# A nanobody on a TF-B3 domain-containing protein

The surface covered by the nanobody ran across several strands and loops of its target, a TF-B3 domain-containing protein from Eutrema salsugineum. It joined an acidic loop, basic and hydrophobic strand residues, and a stretch near the N terminus. All structures and binding effects described here were predicted by computation, and none was measured.

Target sequence: MAQDQEHNQDEELNLELGLALYDPWVIKKTLYDSDVSQQGRLNLPRQDFEDFIIPEMAGDLVQNLGNGVKVKALVVDEEEHIVTFKRKSNGSYILCAGWSAIVKANNFQTNDLIGFCWVNSSDRFYLQRIN

Starting nanobody: QVQLQESGGGLVQPGGSLRLSCAASGSISSMLEAGWYRQAPGKQREQVATITNRGSIDYADSVKGRFTISRDNAKNTVYLQMNSLKPEDTAVYYCNAVLLLPGNRLAQSWGQGTQVTVSS

Co-folded model of the target and the binder:
Amino acid sequence: MAQDQEHNQDEELNLELGLALYDPWVIKKTLYDSDVSQQGRLNLPRQDFEDFIIPEMAGDLVQNLGNGVKVKALVVDEEEHIVTFKRKSNGSYILCAGWSAIVKANNFQTNDLIGFCWVNSSDRFYLQRIN
Amino acid sequence: QVQLQESGGGLVQPGGSLRLSCAASGSISSMLEAGWYRQAPGKQREQVATITNRGSIDYADSVKGRFTISRDNAKNTVYLQMNSLKPEDTAVYYCNAVLLLPGNRLAQSWGQGTQVTVSS
């Protein structure tokens, strides 16, 4: 007989011991023209970041998001970049300084689907073009 | 599926050296990041050093100039050369790796830890 309690514990333990997630990209964002423009900003889906990214971030980073924090961003199998991650006064999230370098280095374009996750051991964003 | 196997810890006198190794096994497309973390009794786990697959390296300020992280991509292994060891370096050292697996999946794995004791 399957047990609900056993199932939950196995999932949590598997994540800690490195069991691969079938879809690690907890957030998926389609790039709009504004996201790849010369303004160099990426608008981020607010609710998804509140649900899946912010709870995993170190508290001192979260406390400073209003002013912007520098974080590392690793595009899978590409070079690491430093970006500024910021919560704007209206509550929305952006990547700003450093984002245009990622766009250029990876040739990101409008309609690209980008997956995001946060790795809390090293305080990094991971990104991948999914499509 | 994927396992990290650590080695190289032990007891050493102040000023001595140790080299830690951490080998990833399993079906791995790429080791995107690997790092060493340590936890002393009564303290929070702290990052010691990290290295990405393209060679970007970070060190904690407390170990800069004394510790060197490196990796061997052919063996999916990361190393920590620890020189000029101090009693303050006494801790359990953990390896962590972020791995790209077949099918574009990610896995994060921790080693079981290896004790480093620096004592006169």

Numbering runs sequentially along each chain, without an antibody scheme. The binder's CDR1 and CDR2 loops faced the target's acidic D77 to E80 and basic K72 and R124, while CDR3 lay across Y126 and the stretch from A20 to W25. Each trial placed mutations in the parent sequence, meaning the best binder so far, and was compared with it.

## The surroundings of R124 and the N-terminal stretch

The first trial introduced E33D+D58Y+V98L, which greatly hurt predicted binding. In the parent, binder E33 hydrogen-bonded to target S122 and Y126 and formed a salt bridge with R124. Binder D58 paired with K72 and R124, and V98 rested against Y126. Shortening one acid and removing the other may have weakened this charge pairing, but the variant had no reliable placement to inspect.

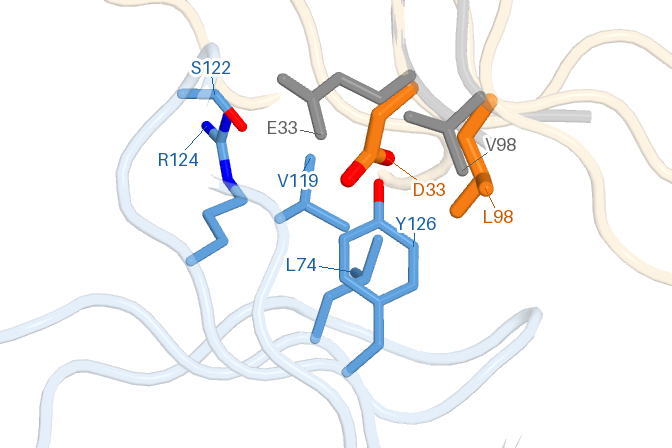
E33D and V98L near target S122, R124 and Y126, overlaid on the parent's pose, with old side chains gray, new ones orange and target residues blue. Throughout, dashed lines are the polar contacts of just the one model drawn; the text counts only contacts that most of the models share.

In the T50W+L101Y+S109M variant, the modelled association was far weaker than in the parent. Binder T50 had only grazed target R124, S109 had grazed G18, and L101 had no lasting partner. Tryptophan might have crowded R124, but with no credible model of the complex, these sparse contacts left the loss unexplained.

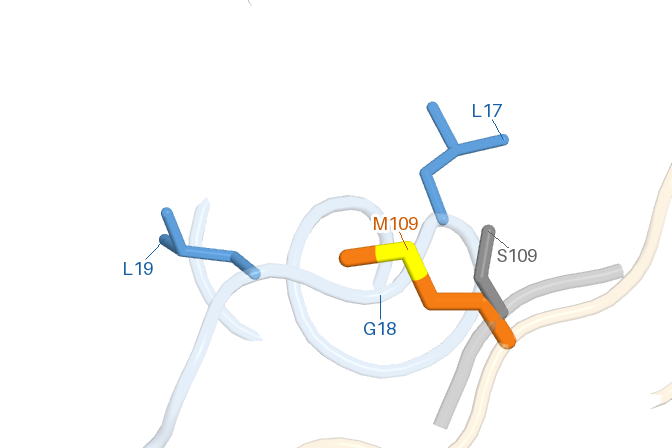
S109M beside target L17, G18 and L19, overlaid on the parent's pose.

With S30E+D58F+R105Y, the binder was predicted to engage far less readily and found no dependable position. Binder S30 had hydrogen-bonded to target D77, so glutamate risked repulsion there, while F58 could not replace the salt bridges to K72 and R124. Either seemed a likelier liability than replacing R105, which had only brushed target A20 to Y22.

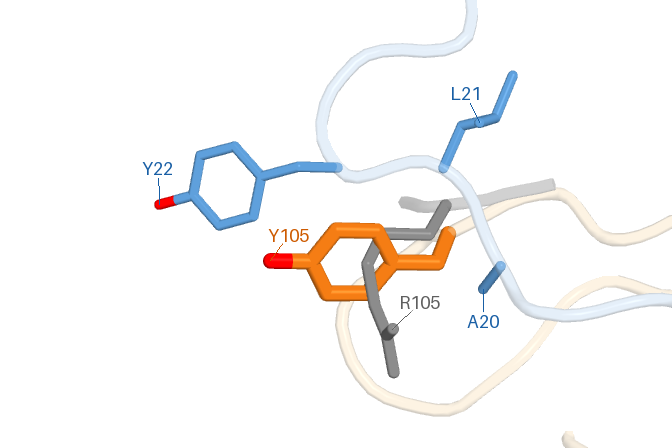
R105Y beside target A20, L21 and Y22, overlaid on the parent's pose.

## The patch around V76 and Y126

Against the parent, L32V+V98I likely won on binding. Binder V32 kept leucine's contacts with target V76 and Y126 but no longer pressed against the charged D77. The longer I98 reached V119 as well as Y126, and binder T52 came to rest on L74. The pair plausibly fitted this hydrophobic patch better, though their contributions were not separated. Both mutations were carried forward.

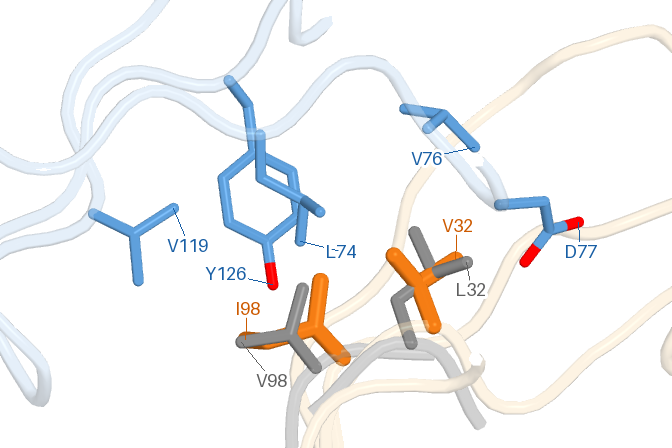
L32V and V98I among target L74, V76, D77, V119 and Y126.

The predicted affinity conferred by V32P+L100Q+L101F exceeded that of the new parent. Binder F101 settled against target L19 and L21, where leucine had made no stable contact. Binder N104 gained a backbone hydrogen bond to W25, and R105 met D23. There were losses too: P32 kept V76 but left Y126, Q100 only skimmed V76, D77 and Q128, and I98 lost V119. An aromatic ring covering exposed leucines offered an appealing explanation, although it was never tested alone. All three mutations entered the parent sequence.

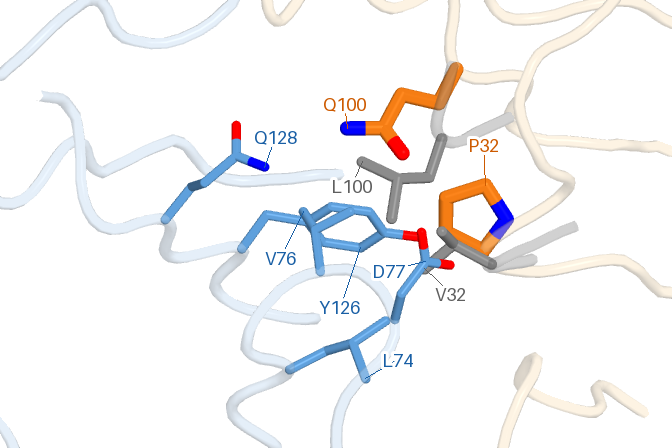
V32P and L100Q near target V76, D77, Y126 and Q128.

## The acidic loop and the CDR3 face

The next trial, A34S+R54K, left predicted binding about the same, and the parent was retained. Binder R54 had formed salt bridges with target E78 and E79 and a hydrogen bond to the backbone of D77. Lysine lay against these residues without those bonds, while position 34 had no regular partner before or after. The arginine's bonds thus appeared dispensable, perhaps because water competes well for exposed charges.

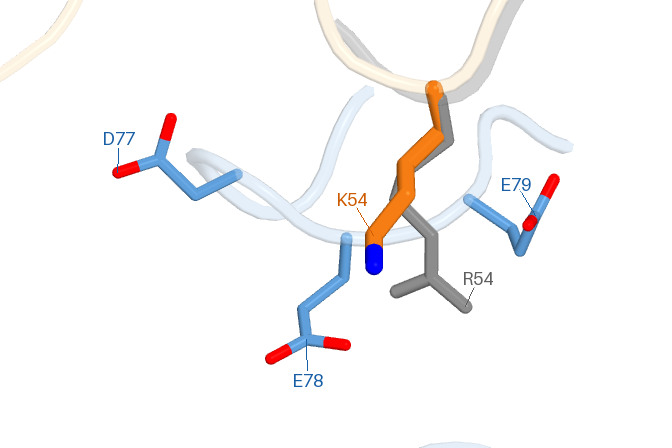
R54K beside target D77, E78 and E79.

In the D58Y+Q100I+F101L variant, computed binding was much weaker, and no trustworthy complex emerged. Tyrosine removed the charge that binder D58 offered to target K72 and R124, and leucine removed the ring that had covered L19 and L21. Q100 had made only glancing contacts. As before, an aromatic residue at 58 accompanied a large loss, but other mutations could have shared the blame.

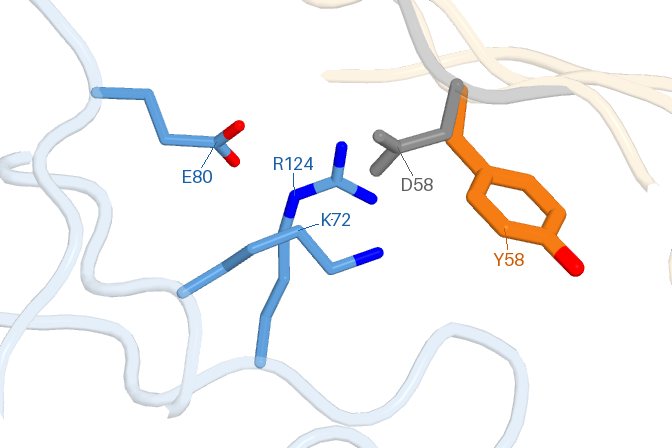
D58Y near target K72, E80 and R124, overlaid on the parent's pose.

Carrying I98G+L106F, the binder was expected to attach far less readily. Glycine gave up nearly all of binder I98's contact with target Y126. F106 still lay against P24 and Y126 but lacked the backbone hydrogen bond that L106 made with Y22. Binder F101 also lost L21, and N104 its bond to Q128. A gap at 98 and extra bulk at 106 may have unseated CDR3, despite new contacts with target E80, V119 and S121. The variant was dropped.

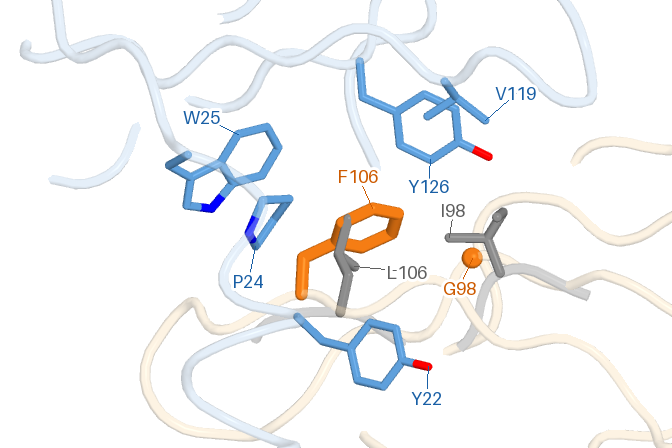
L106F and I98G near target Y22, P24, W25, V119 and Y126.

Set against the parent, R54L+N104D+R105Y likely lost on binding. Binder L54 touched target E78 and E79 without polar bonds, and D104 kept the backbone bond to W25 but lost Q128. Y105 only brushed Y22 and P24, whereas arginine had lain along Y22 and D23 and formed a salt bridge with D10. Removing two positive charges and adding a negative one probably suited this acidic surface poorly.

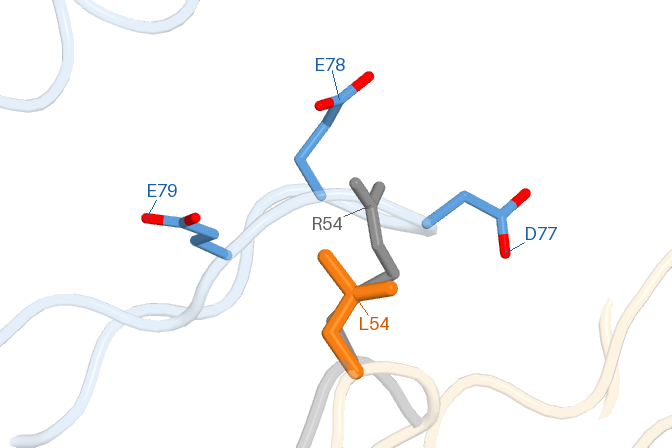
R54L beside target D77, E78 and E79.

The modelled affinity of L106M+S109N roughly equalled the parent's, so neither mutation was kept. The flexible binder M106 reached target W25 and V76 as well as P24 and Y126, but lost the backbone bond to Y22. Binder N104 lost its bonds to W25 and Q128, and R105 left D23. Position 109 merely shifted a faint contact from L19 to L17. Broader hydrophobic contact may have offset the polar losses.

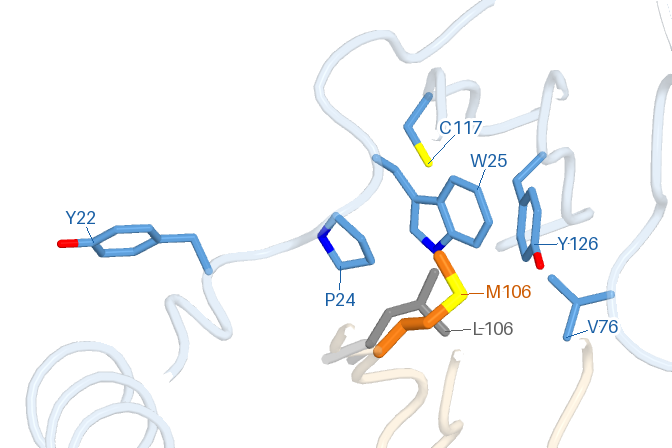
L106M among target Y22, P24, W25, V76 and Y126.

Another trial combined F101R+L106Y and severely hurt predicted binding, leaving no convincing arrangement of the chains. Binder F101 had covered target L19 and L21, unpromising partners for a charged arginine. Tyrosine added bulk where binder L106 fitted against P24 and Y126. Either change could have disturbed CDR3.

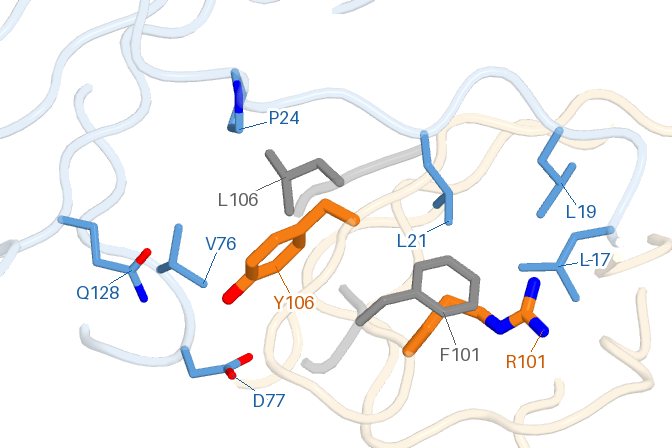
L106Y and F101R near target L19, L21, P24 and V76, overlaid on the parent's pose.

In the R54H+N104Y variant, the computed interaction was about as strong as in the parent, which stayed in place. Binder H54 gave up the salt bridges but hydrogen-bonded to the backbone of target D77 and E78. Y104 kept the backbone bond to W25, lay against Q128 and I130, and exchanged the hydrogen bond to Q128 for one to the I130 backbone. Both positions seemed to accept alternative polar contacts, though a gain at one could have hidden a loss at the other.

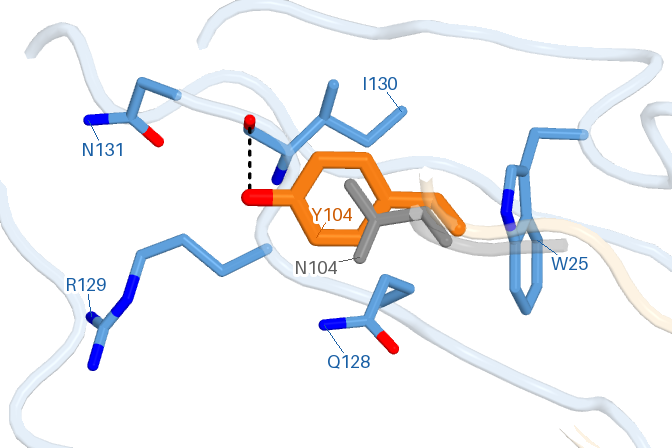
N104Y beside target W25, Q128 and I130.

## The polar contacts at S122, R124 and D77

With E33S+N96Y+R105N, the binder was predicted to bind far less readily, and its position was uncertain. Serine lacked the reach and charge with which binder E33 engaged target S122, R124 and Y126. N105 could not form the salt bridge to D10, and Y96 put a large ring where asparagine had scarcely met S121. Lost charge pairing and crowding were both possible causes.

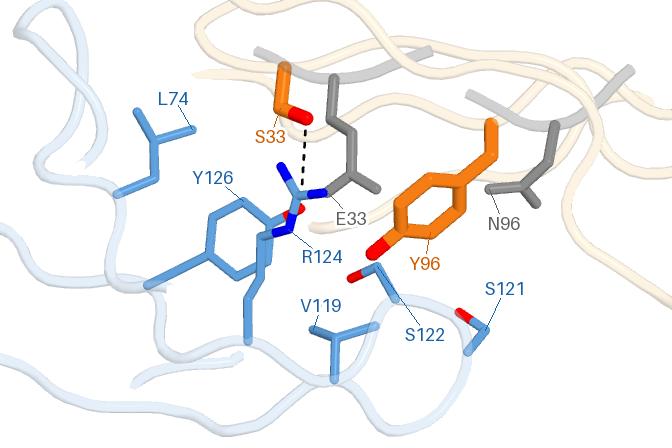
E33S and N96Y near target S121, S122, R124 and Y126.

Compared with the parent, E33Q+N104V+S109Y likely lost by a wide margin, with no well-defined binding mode. Glutamine preserved the length of binder E33 but not the charge that paired with target R124. Valine could not make N104's side-chain hydrogen bond to Q128, and tyrosine enlarged a position that had only grazed L19. The result was consistent with a need for charge at 33, without isolating it.

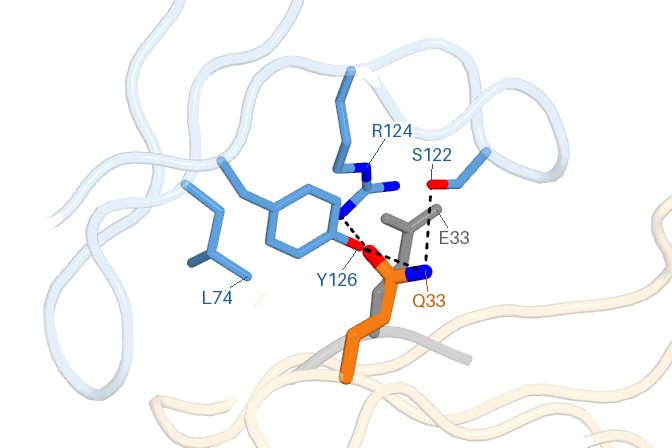
E33Q near target S122, R124 and Y126.

The affinity predicted for E33D+R54H+L106M trailed the parent's. Binder D33 kept the bonds to target S122, Y126 and R124, but neighbouring P32 lost V76. H54 touched E78 and E79 without polar bonds. M106 kept the Y22 backbone bond and spread onto W25 and V76, and I98 regained V119, yet N104 lost its bonds to W25 and Q128. Since H54 and M106 had each appeared in roughly neutral variants, the shorter acid may have shifted the fit, though the combination itself could have been responsible.

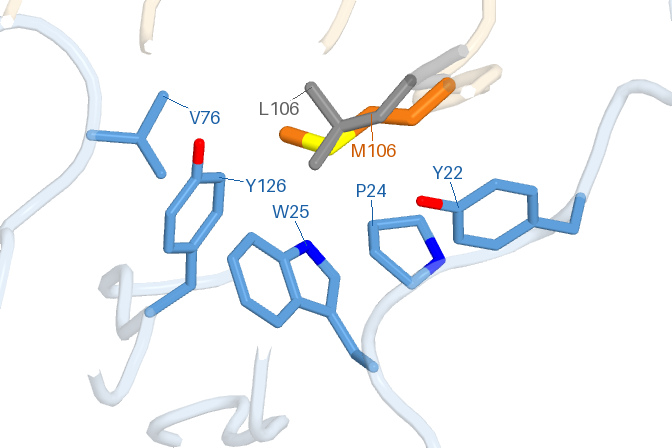
L106M among target Y22, P24, W25, V76 and Y126.

The S30G+E33A+R54V trial sharply reduced predicted binding. It removed the side chains with which binder S30 bonded to target D77, E33 to S122, R124 and Y126, and R54 to the acidic loop. The cumulative polar loss was a plausible cause, although the complex was too uncertain to confirm it.

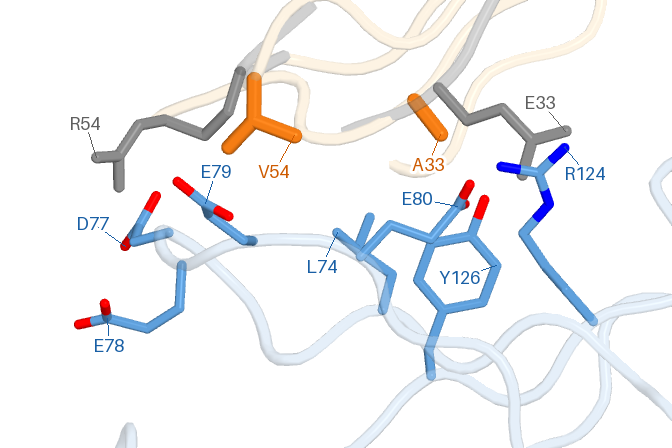
R54V and E33A near target D77 to E80, R124 and Y126.

In the S30T+T50V+N53D variant, modelled binding was far weaker, again without a reliable placement. Binder S30 and N53 had both hydrogen-bonded to target D77. Threonine retained a hydroxyl, but D53 would have set one acid against another. Valine also lacked the hydroxyl through which binder T50 bonded to R124 in this parent. Changes that were modest in shape thus probably upset the polar matching.

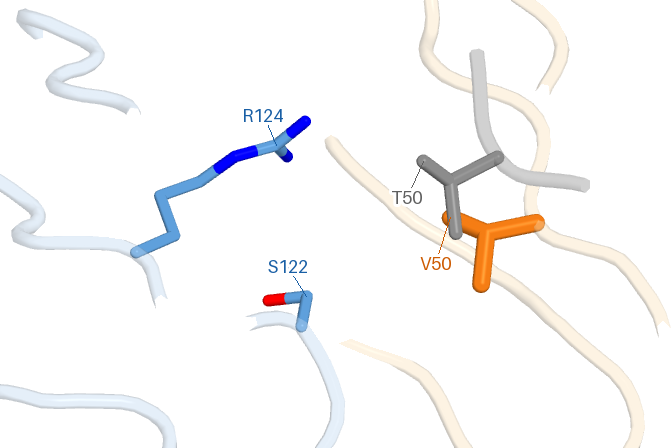
T50V near target S122 and R124.

## The interface as a whole

The best design came from the fifth trial and differed from the start by L32P+V98I+L100Q+L101F. Its interface was modelled with confidence, and it was predicted to bind better than the starting nanobody.

Final nanobody: QVQLQESGGGLVQPGGSLRLSCAASGSISSMPEAGWYRQAPGKQREQVATITNRGSIDYADSVKGRFTISRDNAKNTVYLQMNSLKPEDTAVYYCNAILQFPGNRLAQSWGQGTQVTVSS

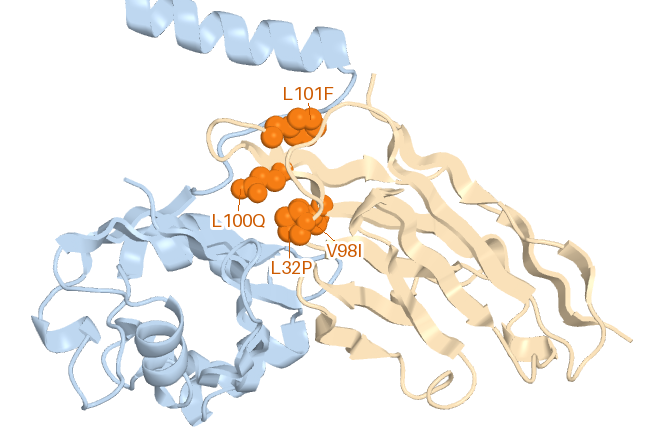
The final complex, with the target pale blue, the binder pale orange and side chains that differ from the start as orange spheres.

The predictions favored acids at binder 33 and 58, facing target R124 and K72, with glutamate the best-supported choice at 33. They favored neutral hydrogen-bond donors at binder 30 and 53 for target D77, a hydroxyl at 50 for R124, and arginine at 105 near D10 and D23. The hydrophobic contacts came from a compact residue at binder 32 against V76, isoleucine at 98 against Y126, phenylalanine at 101 over L19 and L21, and leucine or methionine at 106 against P24 and Y126. Binder 54 and 104 had more latitude, accepting lysine or histidine at the former and tyrosine at the latter in some combinations.

Because every trial combined mutations, these preferences remained inferences. The predictions argued against neutralizing binder 33 or 58, placing acids beside target D77, removing the side chain at binder 98, putting a charge at 101, or fitting an aromatic ring at 106.